# Side-chain swaps in a minibinder against D,D-heptose 1,7-bisphosphate phosphatase

The starting design is a 69-residue minibinder that lays one of its strands along a loop of its target, bacterial D,D-heptose 1,7-bisphosphate phosphatase.

Target sequence: MTTTSNKAVFFDRDGTLNVDIDYLHRPEDFIWIEGAKEAIKYVNDKGYLAILVTNQSGVARGYYPEDDVINVYNWMNEELSKIGAHLDALFYCPHHPTGKVLQYAKECTCRKPAAGMVDEACAKFHIDRSKSFLIGDGDRDMECARRAGITGIHYQTGNLLECIKDFC

Starting design: ERYVAEDDGDRYEAVPVNATRRDGRTLYWFRAEVRRGDGPARVVLSPYYRDGDRLYYALYPDRVLRRIQ

This is the structural model for those sequences.
Amino acid sequence: MTTTSNKAVFFDRDGTLNVDIDYLHRPEDFIWIEGAKEAIKYVNDKGYLAILVTNQSGVARGYYPEDDVINVYNWMNEELSKIGAHLDALFYCPHHPTGKVLQYAKECTCRKPAAGMVDEACAKFHIDRSKSFLIGDGDRDMECARRAGITGIHYQTGNLLECIKDFC
Amino acid sequence: ERYVAEDDGDRYEAVPVNATRRDGRTLYWFRAEVRRGDGPARVVLSPYYRDGDRLYYALYPDRVLRRIQ
Repeated sequence: MTTTSNKAVFFDRDGTLNVDIDYLHRPEDFIWIEGAKEAIKYVNDKGYLAILVTNQSGVARGYYPEDDVINVYNWMNEELSKIGAHLDALFYCPHHPTGKVLQYAKECTCRKPAAGMVDEACAKFHIDRSKSFLIGDGDRDMECARRAGITGIHYQTGNLLECIKDFC
Repeated sequence: ERYVAEDDGDRYEAVPVNATRRDGRTLYWFRAEVRRGDGPARVVLSPYYRDGDRLYYALYPDRVLRRIQ
């Protein structure tokens, strides 16, 4: 089988796909941003990989286990499937240099604004950075995009689908 | 009815929003402006439990809101 290059949209989670809840880790607290599910559907239909890239320092702080991050992701995909949409992959950073949980209390290359999660996804999925985007609500996401050599989309407010249509 | 807290170098300035029920307990939601140092504020919804006069953060009881008005 020949390998082909792919294009991707990398999504920040908190404040971009969902209403920012202080250390959101339970599906029952998850509230979709207006147009977020439809934006993912649109990205799917346009032939982009839809990849979640999220800092989850609550793990390092001992607030919740890594399994909660995965459970929320699986729940998100269950919800998306109801409209024929999906996320293709999850990359998350459970680290923080001042975290309470020793195994996660470290400097790393994955925590945004570092580009490690994006770089890993690009290697794994053979992603063409020049055809790809990162959408996020924070300065940290824009700096991550810059470091990764990917066009950043700074989402601020409004319907996420309408935002992403201007670029993809 | 403004409240403040500090947690791990983050400063919270919060106002009550509503309350919900979770597992037989009342969960008090606050809209919090969160700052670290001189950086820009971010706004989050932040859940707290009450124990007597104490409002403590649902995930880590050492973060306690103090009323300042």

On the binder's fourth strand, L45 makes backbone hydrogen bonds with target D20 and D22 and rests against target V19 and I21. Binder V44, S46, Y57 and R63 gather around target D22. On one flank, binder R22 and W29 meet target D29; on the other, binder L59 and Y60 lie against target Y63, and binder D8 pairs with target R61.

Every structure and change in binding here is computed, not measured. Each mutant is built on, and compared with, the best design so far, called the reference.

1. Does S46H+Y60V make this a better binder? No, it is predicted to be a worse one. In the reference, binder S46 hydrogen-bonds to target D22, and binder Y60 leans on target Y63. Histidine may be too bulky for the serine's place, but the mutant cannot be placed reliably on the target, so neither swap can be singled out.

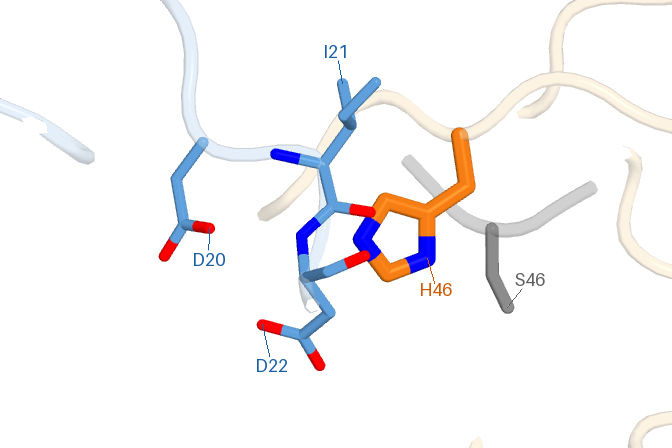
S46H beside target D20, I21 and D22, with the old side chain gray, the new one orange and target residues blue. Each close-up shows one of several predicted models, with close polar atoms joined by dashes; the text counts only contacts that most of the models share.

2. Assume R22H+R63H is introduced. Is binding predicted to drop? Yes, it is. Binder R22 forms a salt bridge with target D29, and binder R63 forms one with target D22. Histidine is shorter and mostly uncharged, so it probably sustains neither, although there is no trustworthy model of this complex to check.

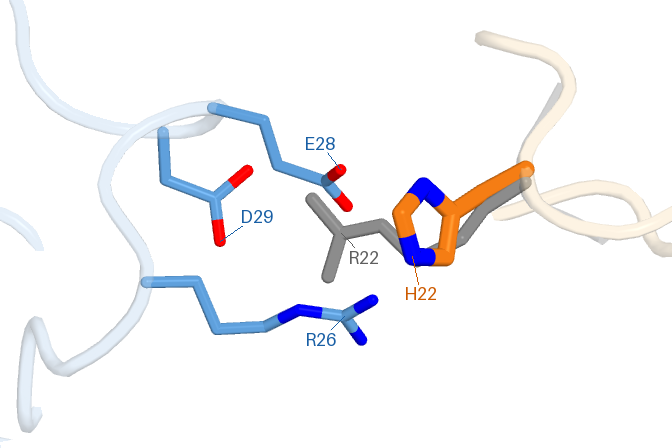
R22H, overlaid on the reference pose, with target R26, E28 and D29.

3. Would R22I+R63M help or hurt the interaction? It is predicted to hurt. The same two arginines give way to hydrophobic side chains, which offer a carboxylate neither charge nor a hydrogen bond. How the mutant docks is uncertain, but leaving target D29 and D22 without these partners is a plausible cost.

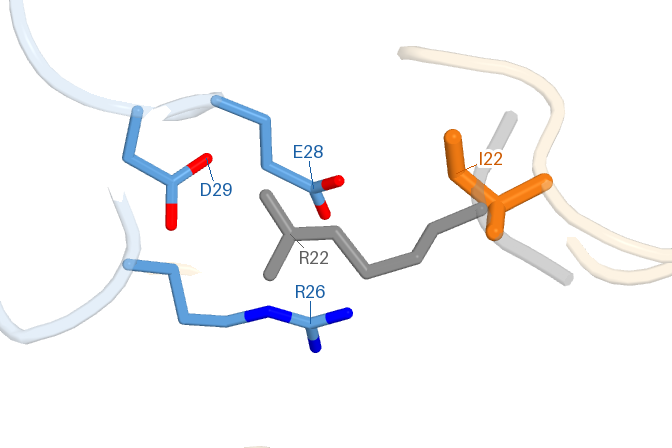
R22I near target R26, E28 and D29, superimposed on the reference pose.

4. Relative to the reference, would L45M+L59P be expected to raise or lower binding? Lower it, most likely. Binder L45 covers target V19 and I21, while binder L59 touches target H25 and Y63. No dependable bound arrangement emerges. Flexible methionine may fit less snugly, or proline may bend the binder's loop away from its partners.

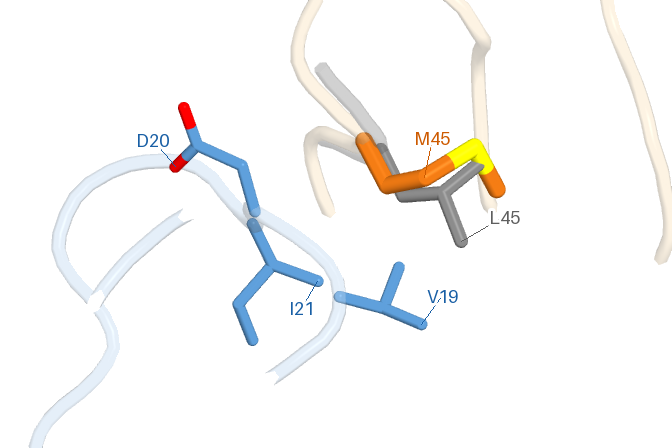
L45M alongside target V19, D20 and I21.

5. What would you expect if W29N+R63K were applied? Expect weaker binding. Asparagine has little of the broad surface that binder W29 sets against target I21 and D29. Lysine keeps the charge that binder R63 offers target D22, but lacks arginine's forked hydrogen-bonding tip. With the mutant's position unresolved, either loss could be responsible.

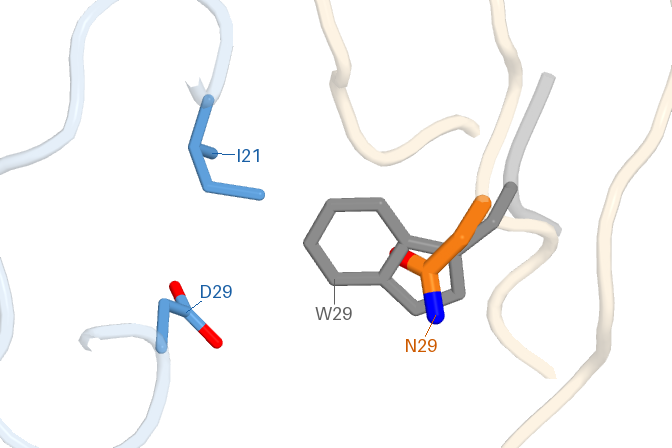
W29N, laid onto the reference pose, with target I21 and D29.

6. How does binding shift, if at all, with D7N+Y60D? It shifts upward in the prediction. Binder residue 7 only grazes the target before and after, and binder D60 rests on target Y63 as the tyrosine does. The gains appear elsewhere: binder D8 hydrogen-bonds to target T98, and binder Y12 meets and hydrogen-bonds to target D22. The binder may settle a little differently, though the contacts do not show which swap causes this. Both carry forward into the new reference.

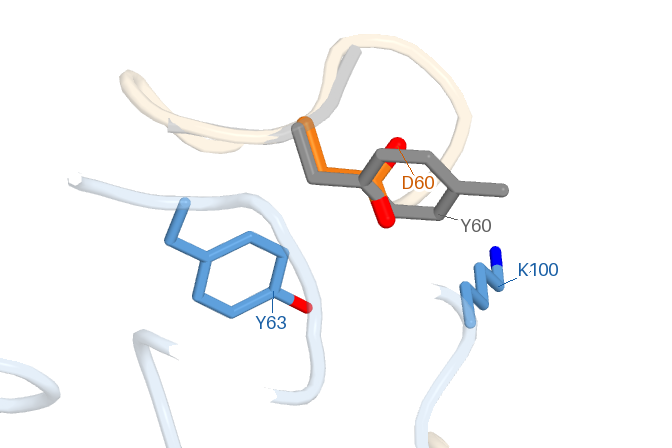
Y60D with target Y63 and K100.

7. Does V44K+Y57F make this a better binder? Yes, it is predicted to be a far better one. Binder K44 keeps valine's contact with target D20 and D22 and adds a salt bridge to the latter, a natural match for an acidic loop. Binder F57 gives up tyrosine's hydrogen bond to the backbone of target D22, but its ring still lies against target D22, Y23 and Y63. Binder D60 also gains a hydrogen bond to target Y63. The added charge is an appealing explanation, but neither swap is tested alone. This mutant becomes the reference.

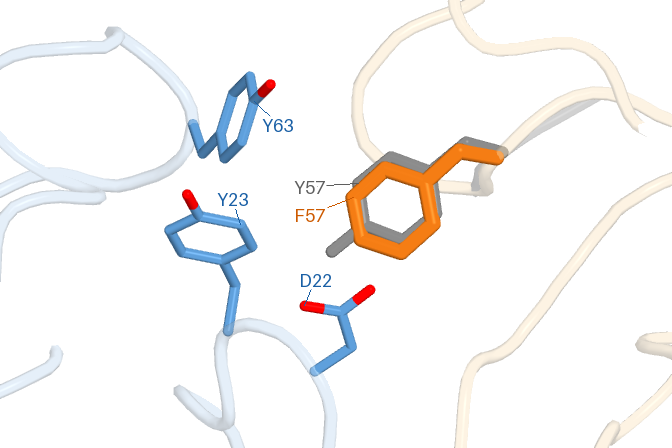
Y57F among target D22, Y23 and Y63.

8. Assume L59F+R63Y is introduced. Is binding predicted to drop? Yes, a drop is predicted. Binder F59 reaches target Y23 as well as H25 and Y63, but the tyrosine at binder position 63 loses the salt bridge to target D22 and hardly meets the target. Binder K44 also loses its packing against target D22, while target Y63 loses its contact with binder F57 and its hydrogen bond with binder D60. These losses seem to outweigh the extra ring contact.

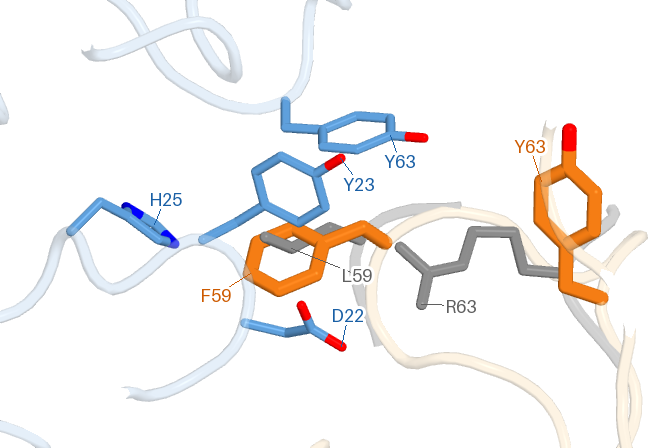
L59F+R63Y with target D22, Y23, H25 and Y63.

9. Would R22Q+R42Y be expected to raise or lower binding relative to the reference? Lower it, and by a lot. In the reference, binder R22 forms salt bridges with target E28 and D29, and binder R42 with target D20 and D137. Glutamine manages hydrogen bonds to target R26 and D29, while tyrosine finds no lasting partner. Removing positive charge from two acidic patches at once probably explains the fall.

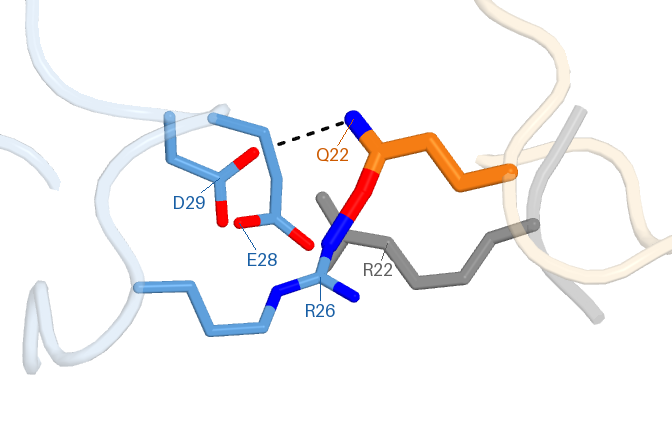
R22Q facing target R26, E28 and D29.

10. What would you expect from L59P+D60N? Expect much weaker binding. Both new residues still touch target Y63, but binder P59 lacks leucine's contact with target H25, and binder N60 lacks aspartate's hydrogen bond to target Y63. Merely staying near that tyrosine appears insufficient; the loop's shape, leucine's reach and the carboxylate may each matter.

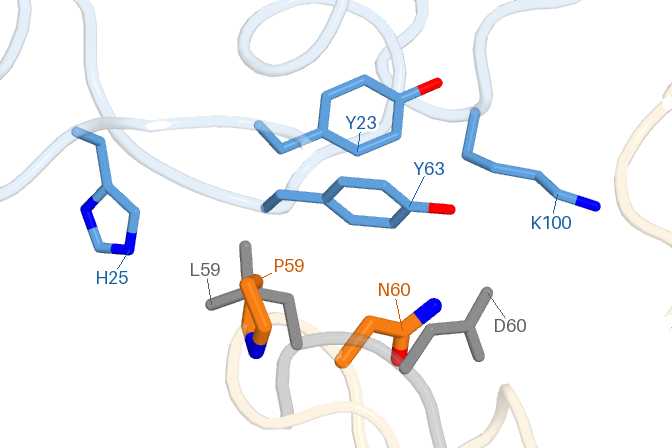
L59P+D60N beside target Y23, H25, Y63 and K100.

11. Would R22E+L59M help or hurt the interaction? It is predicted to hurt badly. Binder E22 turns a close approach of like charges into a salt bridge with target R26, and binder M59 adds target Y23 to leucine's contacts. However, the arginine's bridges to target E28 and D29 vanish, and binder W29 slips off target D29. Engaging those acids is apparently worth more than pairing with their basic neighbor.

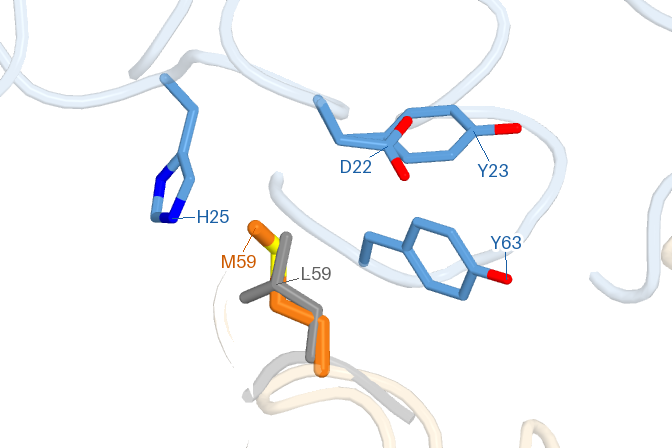
L59M with target D22, Y23, H25 and Y63.

12. Can you tell how binding shifts, if at all, with F57P+D60N? Predicted binding shifts sharply downward. Proline removes the ring that lies against target D22, Y23 and Y63, and, having no backbone amide hydrogen, may disrupt the binder's fifth strand. Asparagine may again forfeit the hydrogen bond to target Y63. Both ideas remain inferences, since the mutant finds no convincing seat on the target.

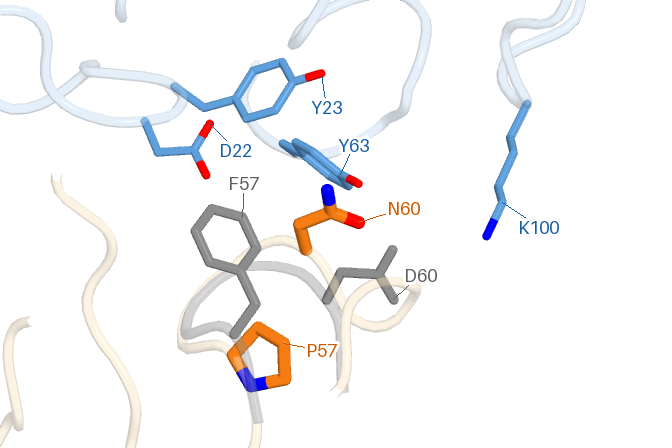
F57P+D60N, overlaid on the reference pose, with target D22, Y23, Y63 and K100.

13. Does F57Y+L59P make this a better binder? No, it is predicted to be far worse, and its placement is too uncertain to read contacts from. Tyrosine at binder position 57 sits against the target in earlier references, whereas every mutant containing L59P fares poorly. That casts suspicion on proline replacing the leucine beside target H25 and Y63, though giving up phenylalanine may cost something too.

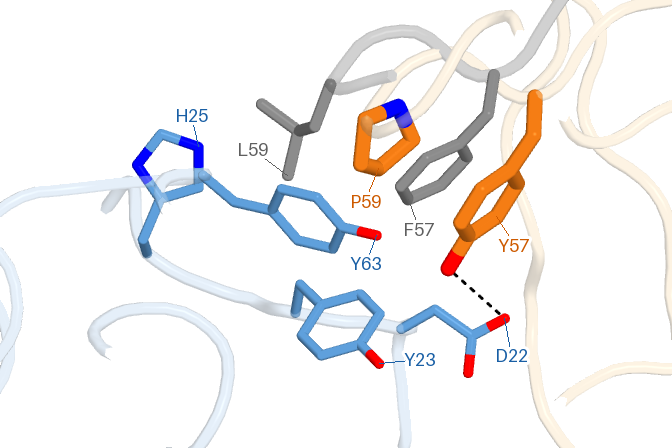
F57Y+L59P near target D22, Y23, H25 and Y63.

14. Assume R22K+R63M is introduced. Is binding predicted to drop? Yes, steeply. Binder K22 keeps the salt bridge to target D29 but not the one to target E28, and binder W29 loses its hold on target D29. Binder M63 makes no consistent contact, so the arginine's bridge to target D22 is gone. Binder N7 gains a hydrogen bond to target Y63, while binder R36 nears the like charge of target R61. The poorer charge pairing probably dominates.

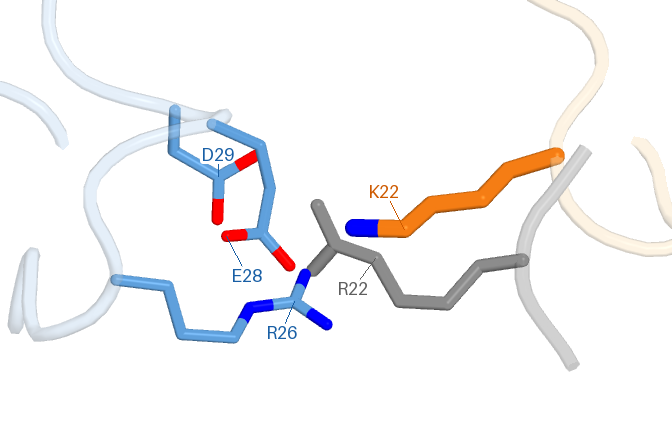
R22K beside target R26, E28 and D29.

15. Would R22E+V43N help or hurt the interaction? It is predicted to hurt greatly. Binder E22 again pairs with target R26, but sits near the negative charge of target D29, which also loses contact with binder W29. Binder residue 43 only brushes target D20 in either form. The charge reversal is the likelier cause, although asparagine could also weaken a strand that valine suits well.

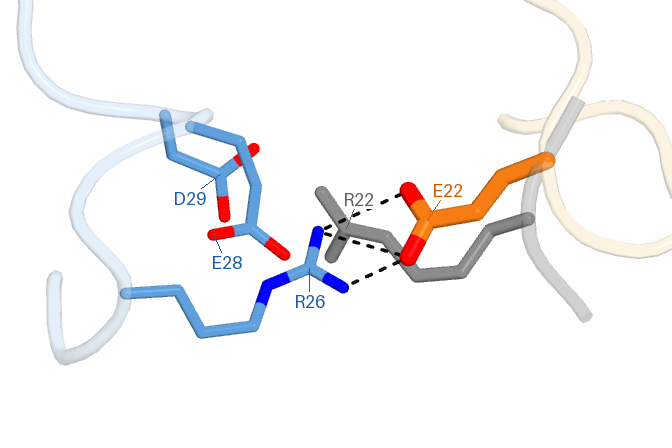
R22E with target R26, E28 and D29.

16. Relative to the reference, would N7D+D8V be expected to raise or lower binding? Raise it, most likely. In the reference, binder N7 scarcely reaches target Y63, and binder D8 forms the salt bridge to target R61. Now binder D7 takes over that bridge while binder V8 packs against the same arginine. Arginine has both a charged tip and a hydrocarbon stem, so an acid beside a hydrophobic residue may suit it especially well. Both swaps are kept.

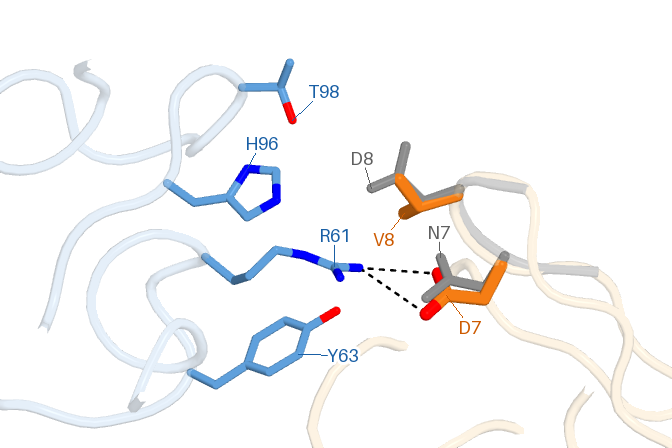
N7D+D8V with target R61, Y63, H96 and T98.

17. What would you expect if D7R+S46E were applied? Expect much weaker binding. Binder R7 abandons target R61 for a salt bridge with target D22 and a hydrogen bond with target Y23. Binder E46 replaces serine's hydrogen bond to target D22 with a nearby negative charge, and binder L59 loses touch with target H25. Repulsion at the center of the site, together with the lost pairing to target R61, plausibly outweighs the new contacts.

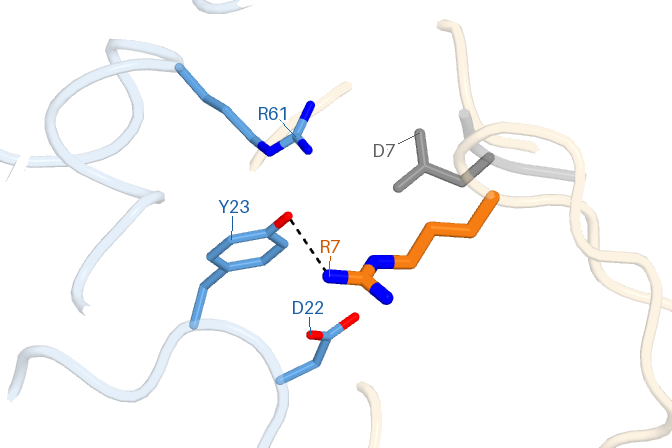
D7R among target D22, Y23 and R61.

The best design overall is mutant 16. It differs from the start by D8V+V44K+Y57F+Y60D, with binder position 7 back at its original aspartate. It is predicted to bind far better than the start, and its interface is modelled with confidence.

Final design: ERYVAEDVGDRYEAVPVNATRRDGRTLYWFRAEVRRGDGPARVKLSPYYRDGDRLYFALDPDRVLRRIQ

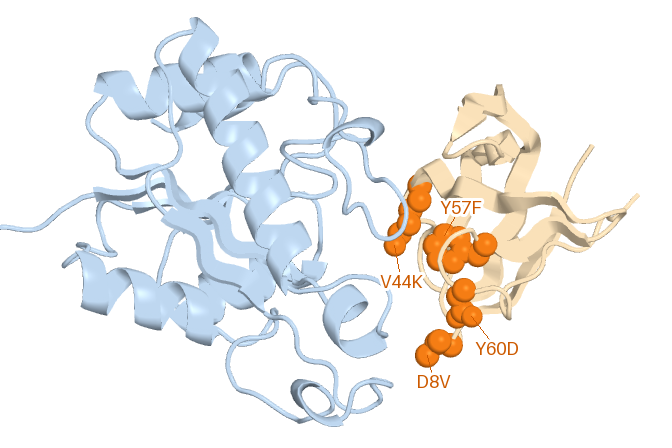
The whole final complex, with the target pale blue, the binder pale orange and side chains that differ from the start as orange spheres.

The predictions favor a binder that pairs a strand with the target's acidic loop and surrounds target D22 with hydrogen-bond donors and positive charge. Binder L45 supplies the backbone pairing and covers target V19 and I21. Binder Y12 and S46 hydrogen-bond to target D22, and binder R63 forms a salt bridge with it. Binder K44 lies against target D20 and D22, although its salt bridge is absent from the final model.

Around that center, the favored design sets binder R22 and the broad ring of binder W29 against target D29. It has an aromatic ring at binder position 57 for target D22 and Y23, leucine at 59 for target H25 and Y63, and aspartate at 60 to hydrogen-bond with target Y63. Target R61 is met by an acid at binder position 7 and a small hydrophobic residue at 8.

Because the swaps come in pairs, lessons about single positions are tentative. Still, the predictions disfavor replacing binder R22 or R63, even with lysine, shrinking binder W29, putting a bulky or acidic residue at binder position 46, and introducing proline at 57 or 59.